# Exploring a minibinder interface with a bacterial TPR protein

The target is a TPR repeat-containing protein from bacteria.

Target sequence: MGINYSVSLPHLPQSPVPSPQSPVTNMQANTNQFSWFQVPEDIKNLLILAAQTWENTSESEKYIQQALAKTGENTDVLVAAYRFFYYKNNYSLALQTTTKLLDKIKEIENLPDDWEQLKPILVNRKEDPQIRLYLNAYAASGLVLAKLGAIEQAKEISAKVKEIDEKHDFGAGILLDILTRPAEEDD

Starting minibinder: QKYDNIPKKAFMLFLELLESGLSSEEKREAARKFVNKYKDELEGDDDDFVRVLLQFFYSPFRQ

This is the structural model for those sequences.
Amino acid sequence: MGINYSVSLPHLPQSPVPSPQSPVTNMQANTNQFSWFQVPEDIKNLLILAAQTWENTSESEKYIQQALAKTGENTDVLVAAYRFFYYKNNYSLALQTTTKLLDKIKEIENLPDDWEQLKPILVNRKEDPQIRLYLNAYAASGLVLAKLGAIEQAKEISAKVKEIDEKHDFGAGILLDILTRPAEEDD
Amino acid sequence: QKYDNIPKKAFMLFLELLESGLSSEEKREAARKFVNKYKDELEGDDDDFVRVLLQFFYSPFRQ
């Protein structure tokens, strides 16, 4: 098969050009399926519609529920959903959504439920994107629990995250300070 | 009146930052600027839960 029709230059590798899905970063994790750019476009559009229809809570929430029905196992979608519910003061659904997100991350990362076994893992891997997502969601569940009136659970969670959060990335110290200062209301 | 839509703006900014190519540190800085902008406009308002909620924009998703 001597079919060299023209002089071929050696194929020099071109610099890889990231696809539109790939942000310009040099810190890509092994968990690409959990990045926002892997969320299907119809799901992203539902989340954007929820923001655009914000003033109509019934309609806005319906778009979030449609996104969750289609892909409620995607961690980035779960993050968007729990933030939406919290901003809408739906703390019950915010708590359900953070719980689902924490359970999903534990499943993906094979994390133990027991805190004494979990804490060393979180400390050792605290710069890992999935562990940071877990710590963010865990701290958020404490904030949501505080809004639901579960103050002692919120304090416990905030204190646990604060023990790991030396760089103050997850807001646990601020929440713990709020929960432990003297009450200003008659209750 | 001037902060009637703070939760909407926080959610929209969160979606915008997720779509962006910004680094985690740049996303945290954008979130800090947002929080500081509305903290200053509250003129001594001390709704700590609003401020704590807005700080969740600091969290990196992939680092």
């Amino acid at each position: 098969m001597g079919i060299n029709y023209s002089v071929s230059l050696p194929h020099l590798p071109q610099s890889p050009v990231p696809s539109p899905q790939s942000p310009v970063t040099n810190m890509q994790a092994n968990t690409n399926q959990f990045s926002w750019f892997q969320v299907p476009e119809d799901i992203k559009n539902l989340l954007i519609l929820a923001a655009q229809t914000w003033e109509n809570t019934s309609e806005s929430e319906k778009y979030i529920q449609q996104a969750l029905a289609k892909t409620g196992e995607n961690t980035d979608v779960l993050v968007a959903a729990y933030r939406f519910f919290y901003y809408k003061n739906n703390y019950s659904l915010a708590l359900q959504t953070t719980t689902k997100l924490l359970d999903k991350i534990k499943e993906i990362e094979n994390l133990p439920d027991d805190w004494e076994q979990l804490k060393p893992i979180l400390v050792n891997r605290k710069e890992d994107p999935q562990i940071r997502l877990y710590l963010n969601a865990y701290a958020a569940s404490g904030l949501v629990l505080a809004k639901l009136g579960a103050i002692e659970q919120a304090k416990e969670i905030s204190a646990k995250v604060k023990e790991i959060d030396e760089k103050h990335d997850f807001g646990a110290g601020i929440l713990l300070d709020i929960l432990t200062r003297p009450a200003e209301e008659d209750d | 009146q001037k902060y009637d839509n703070i939760p909407k703006k926080a959610f929209m900014l969160f979606l915008e930052l997720l779509e962006s190519g910004l680094s985690s540190e740049e996303k945290r800085e954008a979130a800090r600027k947002f929080v500081n902008k509305y903290k200053d406009e509250l003129e001594g308002d001390d709704d700590d839960f609003v401020r704590v909620l807005l700080q969740f924009f600091y969290s990196p998703f992939r680092q």

Every structure and effect on binding described here comes from a computational model, and none has been measured.

## Helix 1 and the target's tryptophans

What happens when binder helix 1 takes K8S and L15F? The result is a large predicted loss against the parent sequence, the best design so far. K8 lay against the target's W54 and formed a salt bridge with its E55, while L15 nestled against target W36 and L47. Serine cannot keep that bridge, and phenylalanine may crowd the leucine's site, but the variant cannot be placed reliably enough to tell.

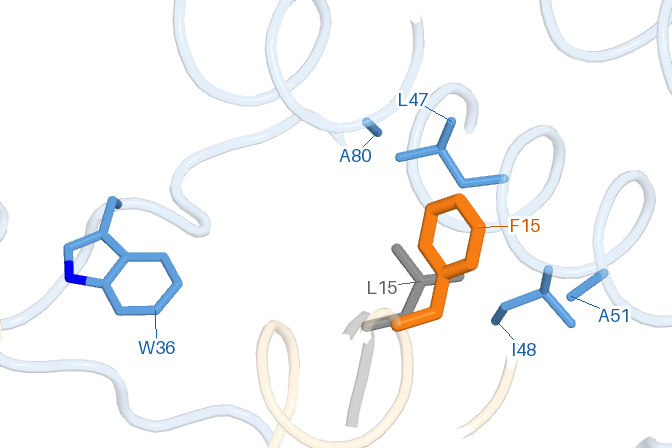
L15F near target W36, L47 and A51, with the old side chain gray, the new one orange and target residues blue. Each close-up shows one of several predicted models, with close polar atoms joined by dashes; only those that persist from model to model count as bonds in the text.

How does the binder respond to L18F in helix 1 and F57K in helix 3? Predicted binding is essentially unchanged, and the parent sequence stays. The new ring keeps leucine's contact with target W36 and reaches V39 and D76. Position 57 only grazes the target with either side chain. The binder moves and its F11 leaves target A80, perhaps offsetting the added contacts.

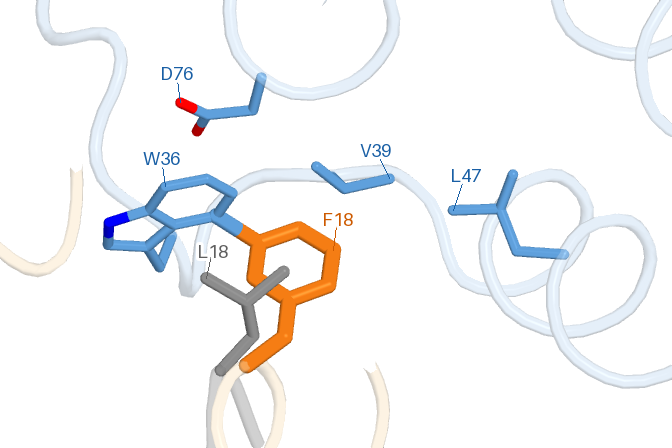
L18F beside target W36, V39, L47 and D76.

What about K8E in helix 1, with S20L in the following loop? This pair scores far below the parent sequence. Glutamate puts a negative charge where lysine paired with the target's E55, so repulsion is plausible, whereas S20 had only brushed target F37. No dependable binding arrangement emerges to confirm this.

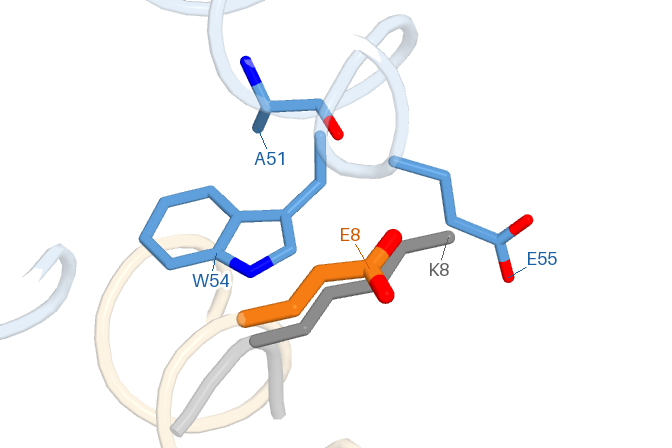
K8E next to target A51, W54 and E55.

Where do K8Y and the helix 3 mutation F56E lead? They are predicted to impair binding. Tyrosine still rests on the target's W54 but gives up the bridge to E55. F56 occupied a nonpolar patch formed by target A139, A140 and L143, which glutamate hardly engages, probably because burying a charge there is costly.

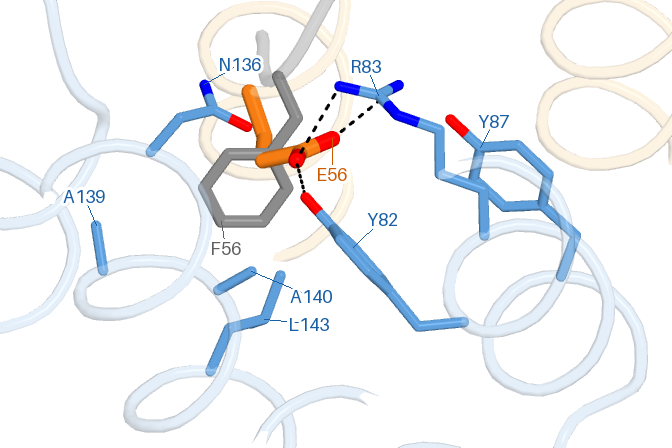
F56E among target R83, N136, A139, A140 and L143.

And if L18F is paired with its helix 1 neighbor E19R? Predicted binding is weaker. F18 makes the same contacts as before. E19 lay along the target's W36, hydrogen-bonded to it and formed a salt bridge with K44; arginine trades all this for contact with target I48. Since L18F appeared earlier in a neutral pair, E19R is the likelier cause.

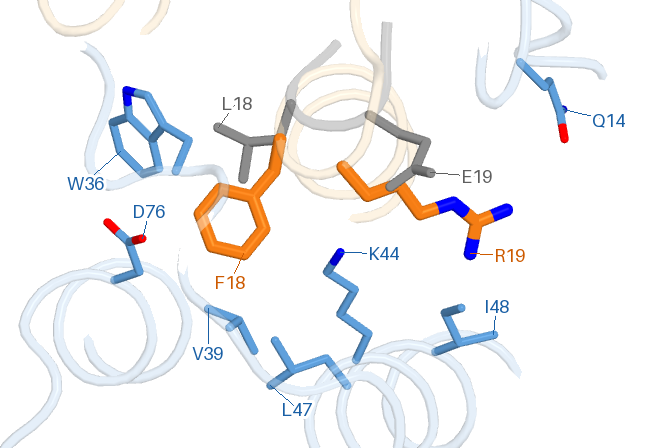
L18F and E19R with target W36, V39, K44, I48 and D76.

What comes of F11W in helix 1 and S59I in helix 3? The combination is computed to be unfavorable. F11 sits in a pocket lined by target A51, W54, A80, F84 and Y87. Tryptophan extends to L47, I64 and R83 as well, but the binder shifts, and isoleucine cannot make serine's hydrogen bond to target N136. Strain in the pocket or the missing bond could outweigh the extra surface.

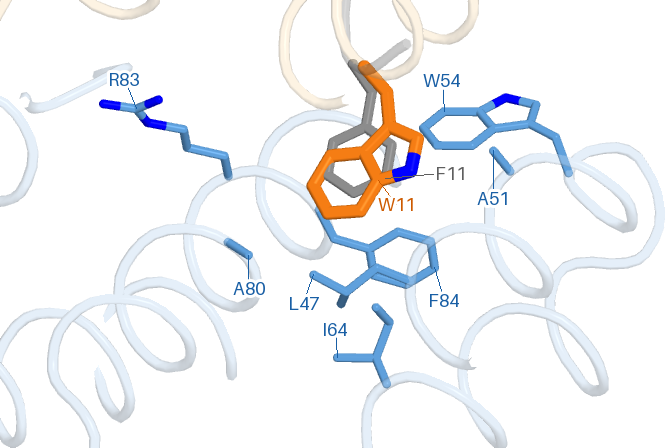
F11W amid target L47, A51, W54, I64, A80 and F84.

## Both helices around the target's Y87 and L143

How do A10K in helix 1 and F49W in helix 3 fare? They bring a large predicted loss. The small A10 sat against the target's Y87, and F49 against its L143, K147 and I178. Both mutations add bulk at existing contacts, so crowding is possible, although the model finds no trustworthy placement for this variant.

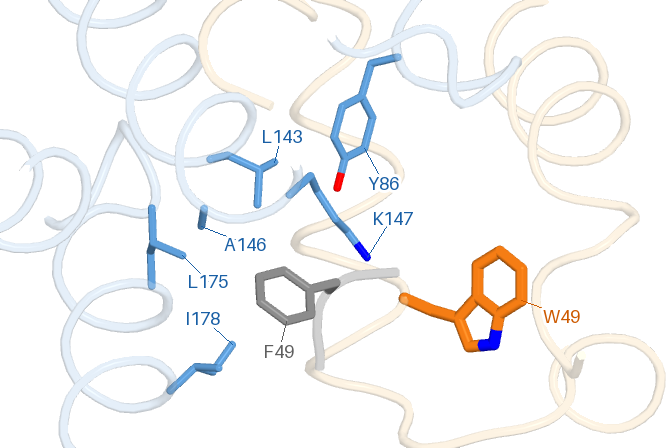
F49W laid onto the earlier design's pose, near target L143, K147 and I178.

What follows from P7Y in helix 1 and L53V in helix 3? They are predicted to improve binding, and both enter the parent sequence. Tyrosine keeps proline's contact with the target's Y87 and supplies the backbone NH that proline lacks, which may suit the helix. The shorter valine holds target Y86 and L143 but releases Y87. As the binder resettles, its D4 gains a hydrogen bond to target W54. Neither mutation can be credited alone.

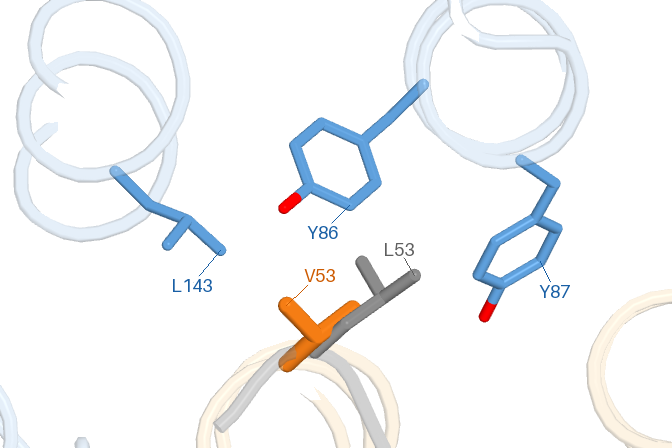
L53V facing target Y86, Y87 and L143.

Next, what is the effect of L15Y in helix 1 with F49N in helix 3? Predicted binding is much weaker. Tyrosine still meets the target's L47, but binder F11 and F14 both lose target A80. Asparagine offers a hydrogen bond to target K147 in place of phenylalanine's broad contact with L143, K147, L175 and I178, probably a poor exchange on such a greasy surface.

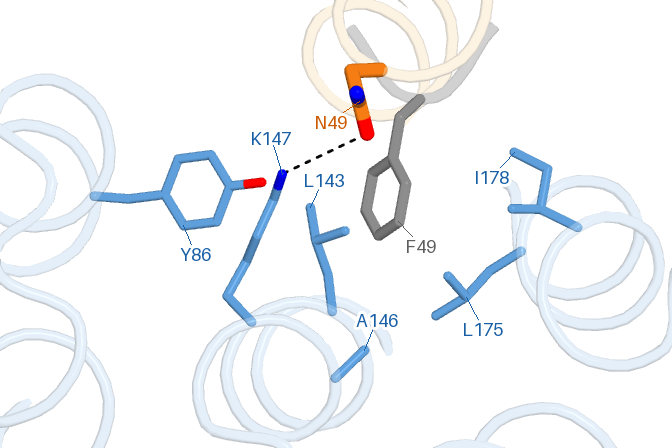
F49N with target L143, K147, L175 and I178.

What do L18Y in helix 1 and L54M in helix 3 do? The variant scores below the parent sequence. Tyrosine stays on the target's W36, and binder position 54 has no lasting target contact before or after. The cost may be indirect: the binder moves, breaking hydrogen bonds from its E19 to target W36 and from its F56 backbone to target N136.

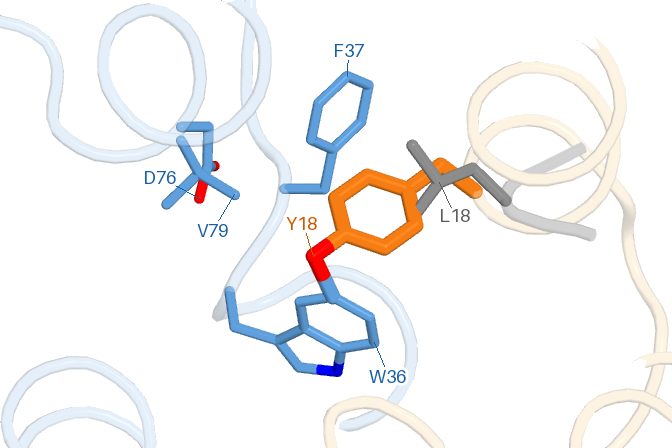
L18Y near target W36, F37, D76 and V79.

How does E19R behave alongside V52T in helix 3? Again there is a predicted loss. Arginine once more abandons the target's W36 and K44 for I48, which strengthens the case for glutamate here. Threonine may contribute too, since this more polar counterpart of valine only skims target I174, where valine sat firmly.

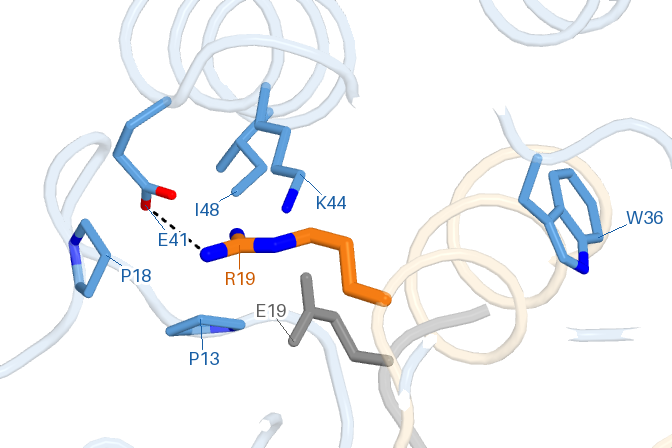
E19R with target W36, K44 and I48.

## The rim of the interface, near the target's R83 and E55

What happens with P60N and F61W at the end of helix 3? Predicted binding holds level, so the parent sequence is kept. Asparagine retains proline's contact with target N136 and exchanges F170 for R83. F61 only brushed target R132, and tryptophan finds no stable partner. This edge seems tolerant.

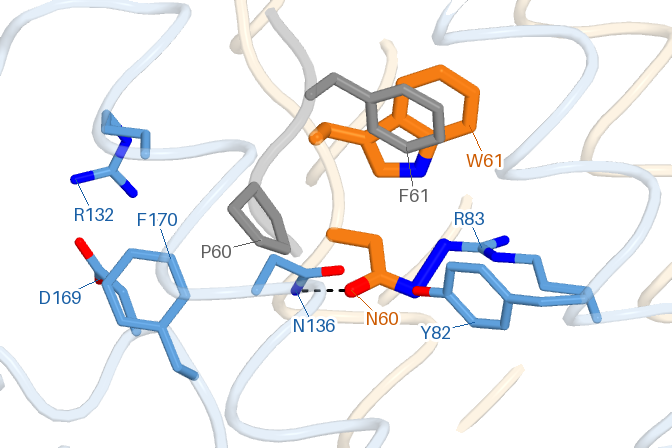
P60N and F61W near target R83, R132, N136 and F170.

Back in helix 1, what about K8R and F11E? The pair is computed to be strongly unfavorable, and its position on the target is uncertain. Arginine could in principle preserve lysine's bridge to the target's E55. Glutamate would put a charge in the pocket formed by target A51, W54, A80, F84 and Y87, making F11E the more likely culprit.

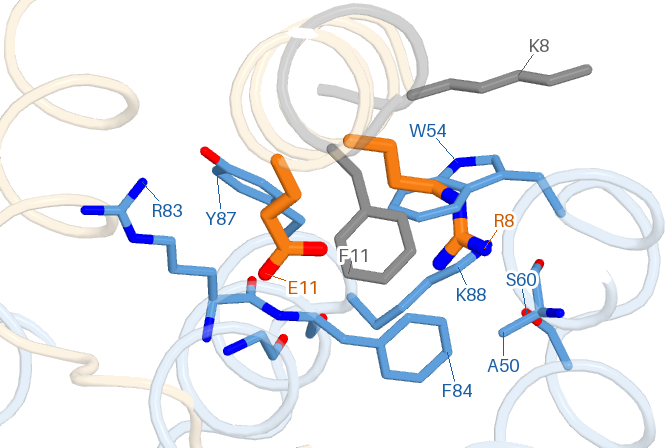
F11E and K8R laid onto the earlier design's pose, near target W54, A80, F84 and Y87.

Where do L18M in helix 1 and Q55D in helix 3 leave the design? It scores about even with the parent sequence, which stays. Methionine keeps the target's W36 and adds D76. Q55 scarcely reached target I174, whereas aspartate forms a salt bridge with R83 and hydrogen bonds with R83 and Y87. Meanwhile binder V53 loses target L143 and binder F57 loses R83, so the changes may cancel.

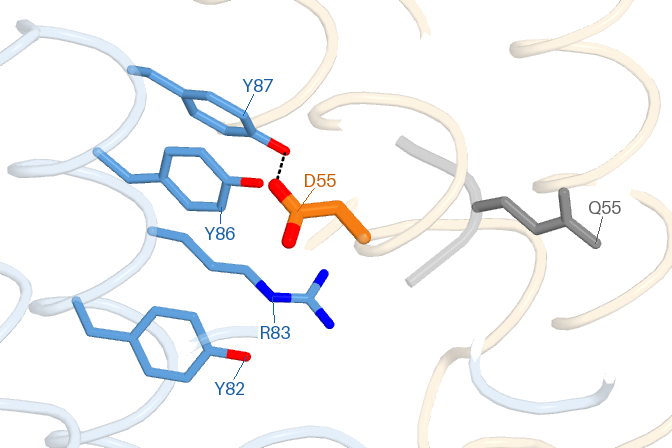
Q55D near target R83, Y86 and Y87, with the old binder laid onto the new pose.

What results from D4A and K8I, both in helix 1? They are predicted to impair binding greatly. Alanine loses the hydrogen bond to the target's W54, and isoleucine keeps touching that ring but cannot pair with E55. Nonpolar contact alone seems not to replace these polar links.

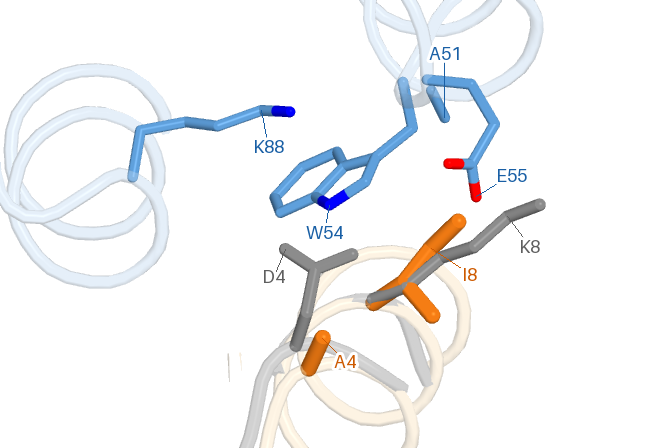
K8I and D4A beside target W54 and E55.

## The nonpolar sites at the target's A140 and F84

How do G21D, in the loop after helix 1, and F56M in helix 3 compare? They give a large predicted gain and join the parent sequence. Glycine made no lasting contact, and aspartate just grazes target F37. Methionine keeps phenylalanine's contacts with target A139, A140, L143 and G171 but drops F170, A172 and L175, and its backbone hydrogen bond moves from N136 to R83.

Elsewhere, binder F14 and L18 gain target F34, and binder L15 regains W36, though some helix 3 contacts lapse. A flexible nonpolar chain may let both helices seat better, but a role for G21D cannot be excluded.

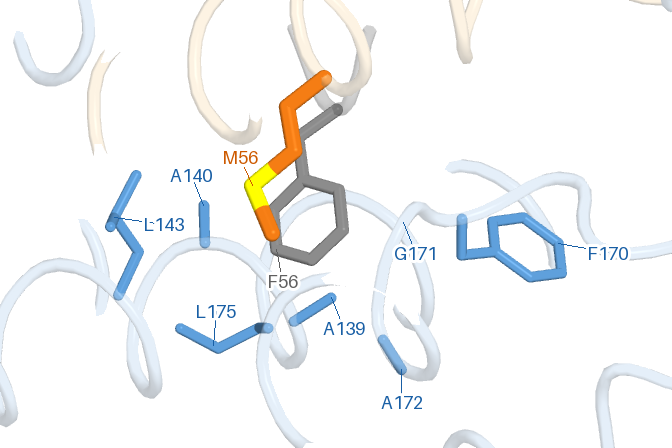
F56M against target A139, A140, L143, F170 and G171.

What does F11W do together with E19D in helix 1? Predicted binding becomes far weaker. Tryptophan keeps the pocket contacts, adds target L47 and I64, and hydrogen-bonds to the L47 backbone. The shorter aspartate preserves the bridge to target K44 but loses W36. Binder F14 and L18 also slip off target F34, suggesting that the larger ring or the shorter acid unseats the helix.

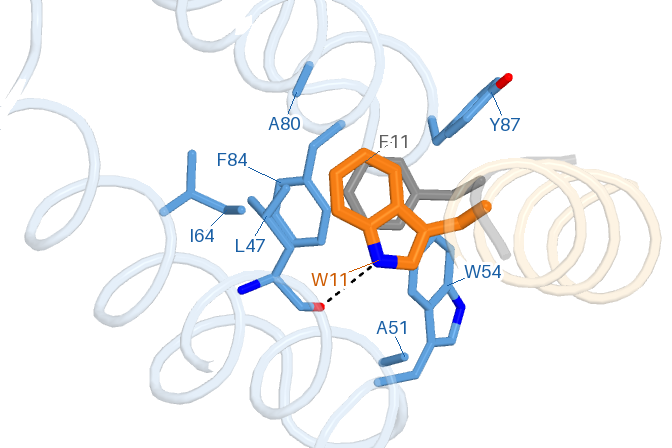
F11W surrounded by target L47, A51, W54, I64, F84 and Y87.

## What the target wants from a binder

The best design carries P7Y, G21D, L53V and F56M. It scores far above the start, with a confidently predicted interface.

Final sequence: QKYDNIYKKAFMLFLELLESDLSSEEKREAARKFVNKYKDELEGDDDDFVRVVLQMFYSPFRQ

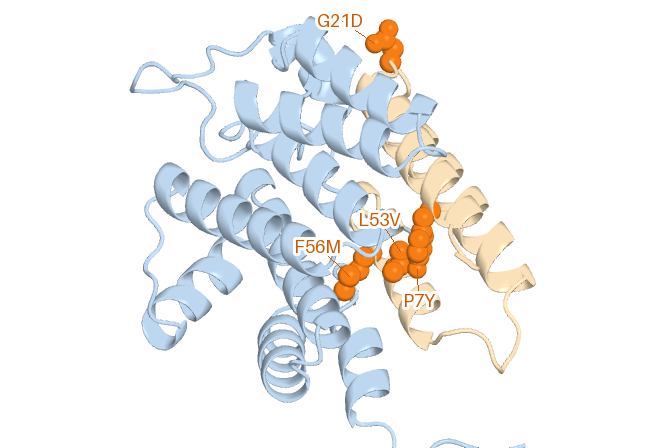
The final complex, with the target pale blue, the binder pale orange and side chains that differ from the start as orange spheres.

Because mutations came in pairs, preferences at single positions are inferences. On binder helix 1, the predictions favor phenylalanine at 11 in the target's W54, F84 and Y87 pocket, leucine at 15 against W36 and L47, and alanine at 10 and tyrosine at 7 beside Y87. Around this core, they favor binder K8 paired with target E55, D4 bonded to W54, and E19 reaching both W36 and K44.

On helix 3, they favor nonpolar side chains: phenylalanine at 49 and valine at 52 on the target's L143, L175 and neighboring residues, valine at 53 by Y86 and Y87, and methionine at 56 over A139 and A140. Binder positions 55, 57, 60 and 61 appear more forgiving, as does 18 with phenylalanine or methionine.

The predictions argue against charged or polar groups at binder positions 11, 49 and 56, larger side chains at 10, 11, 15 and 49, and disruption of the polar links at 8 and 19. Extra contacts appear to help little when they displace the rest of the binder.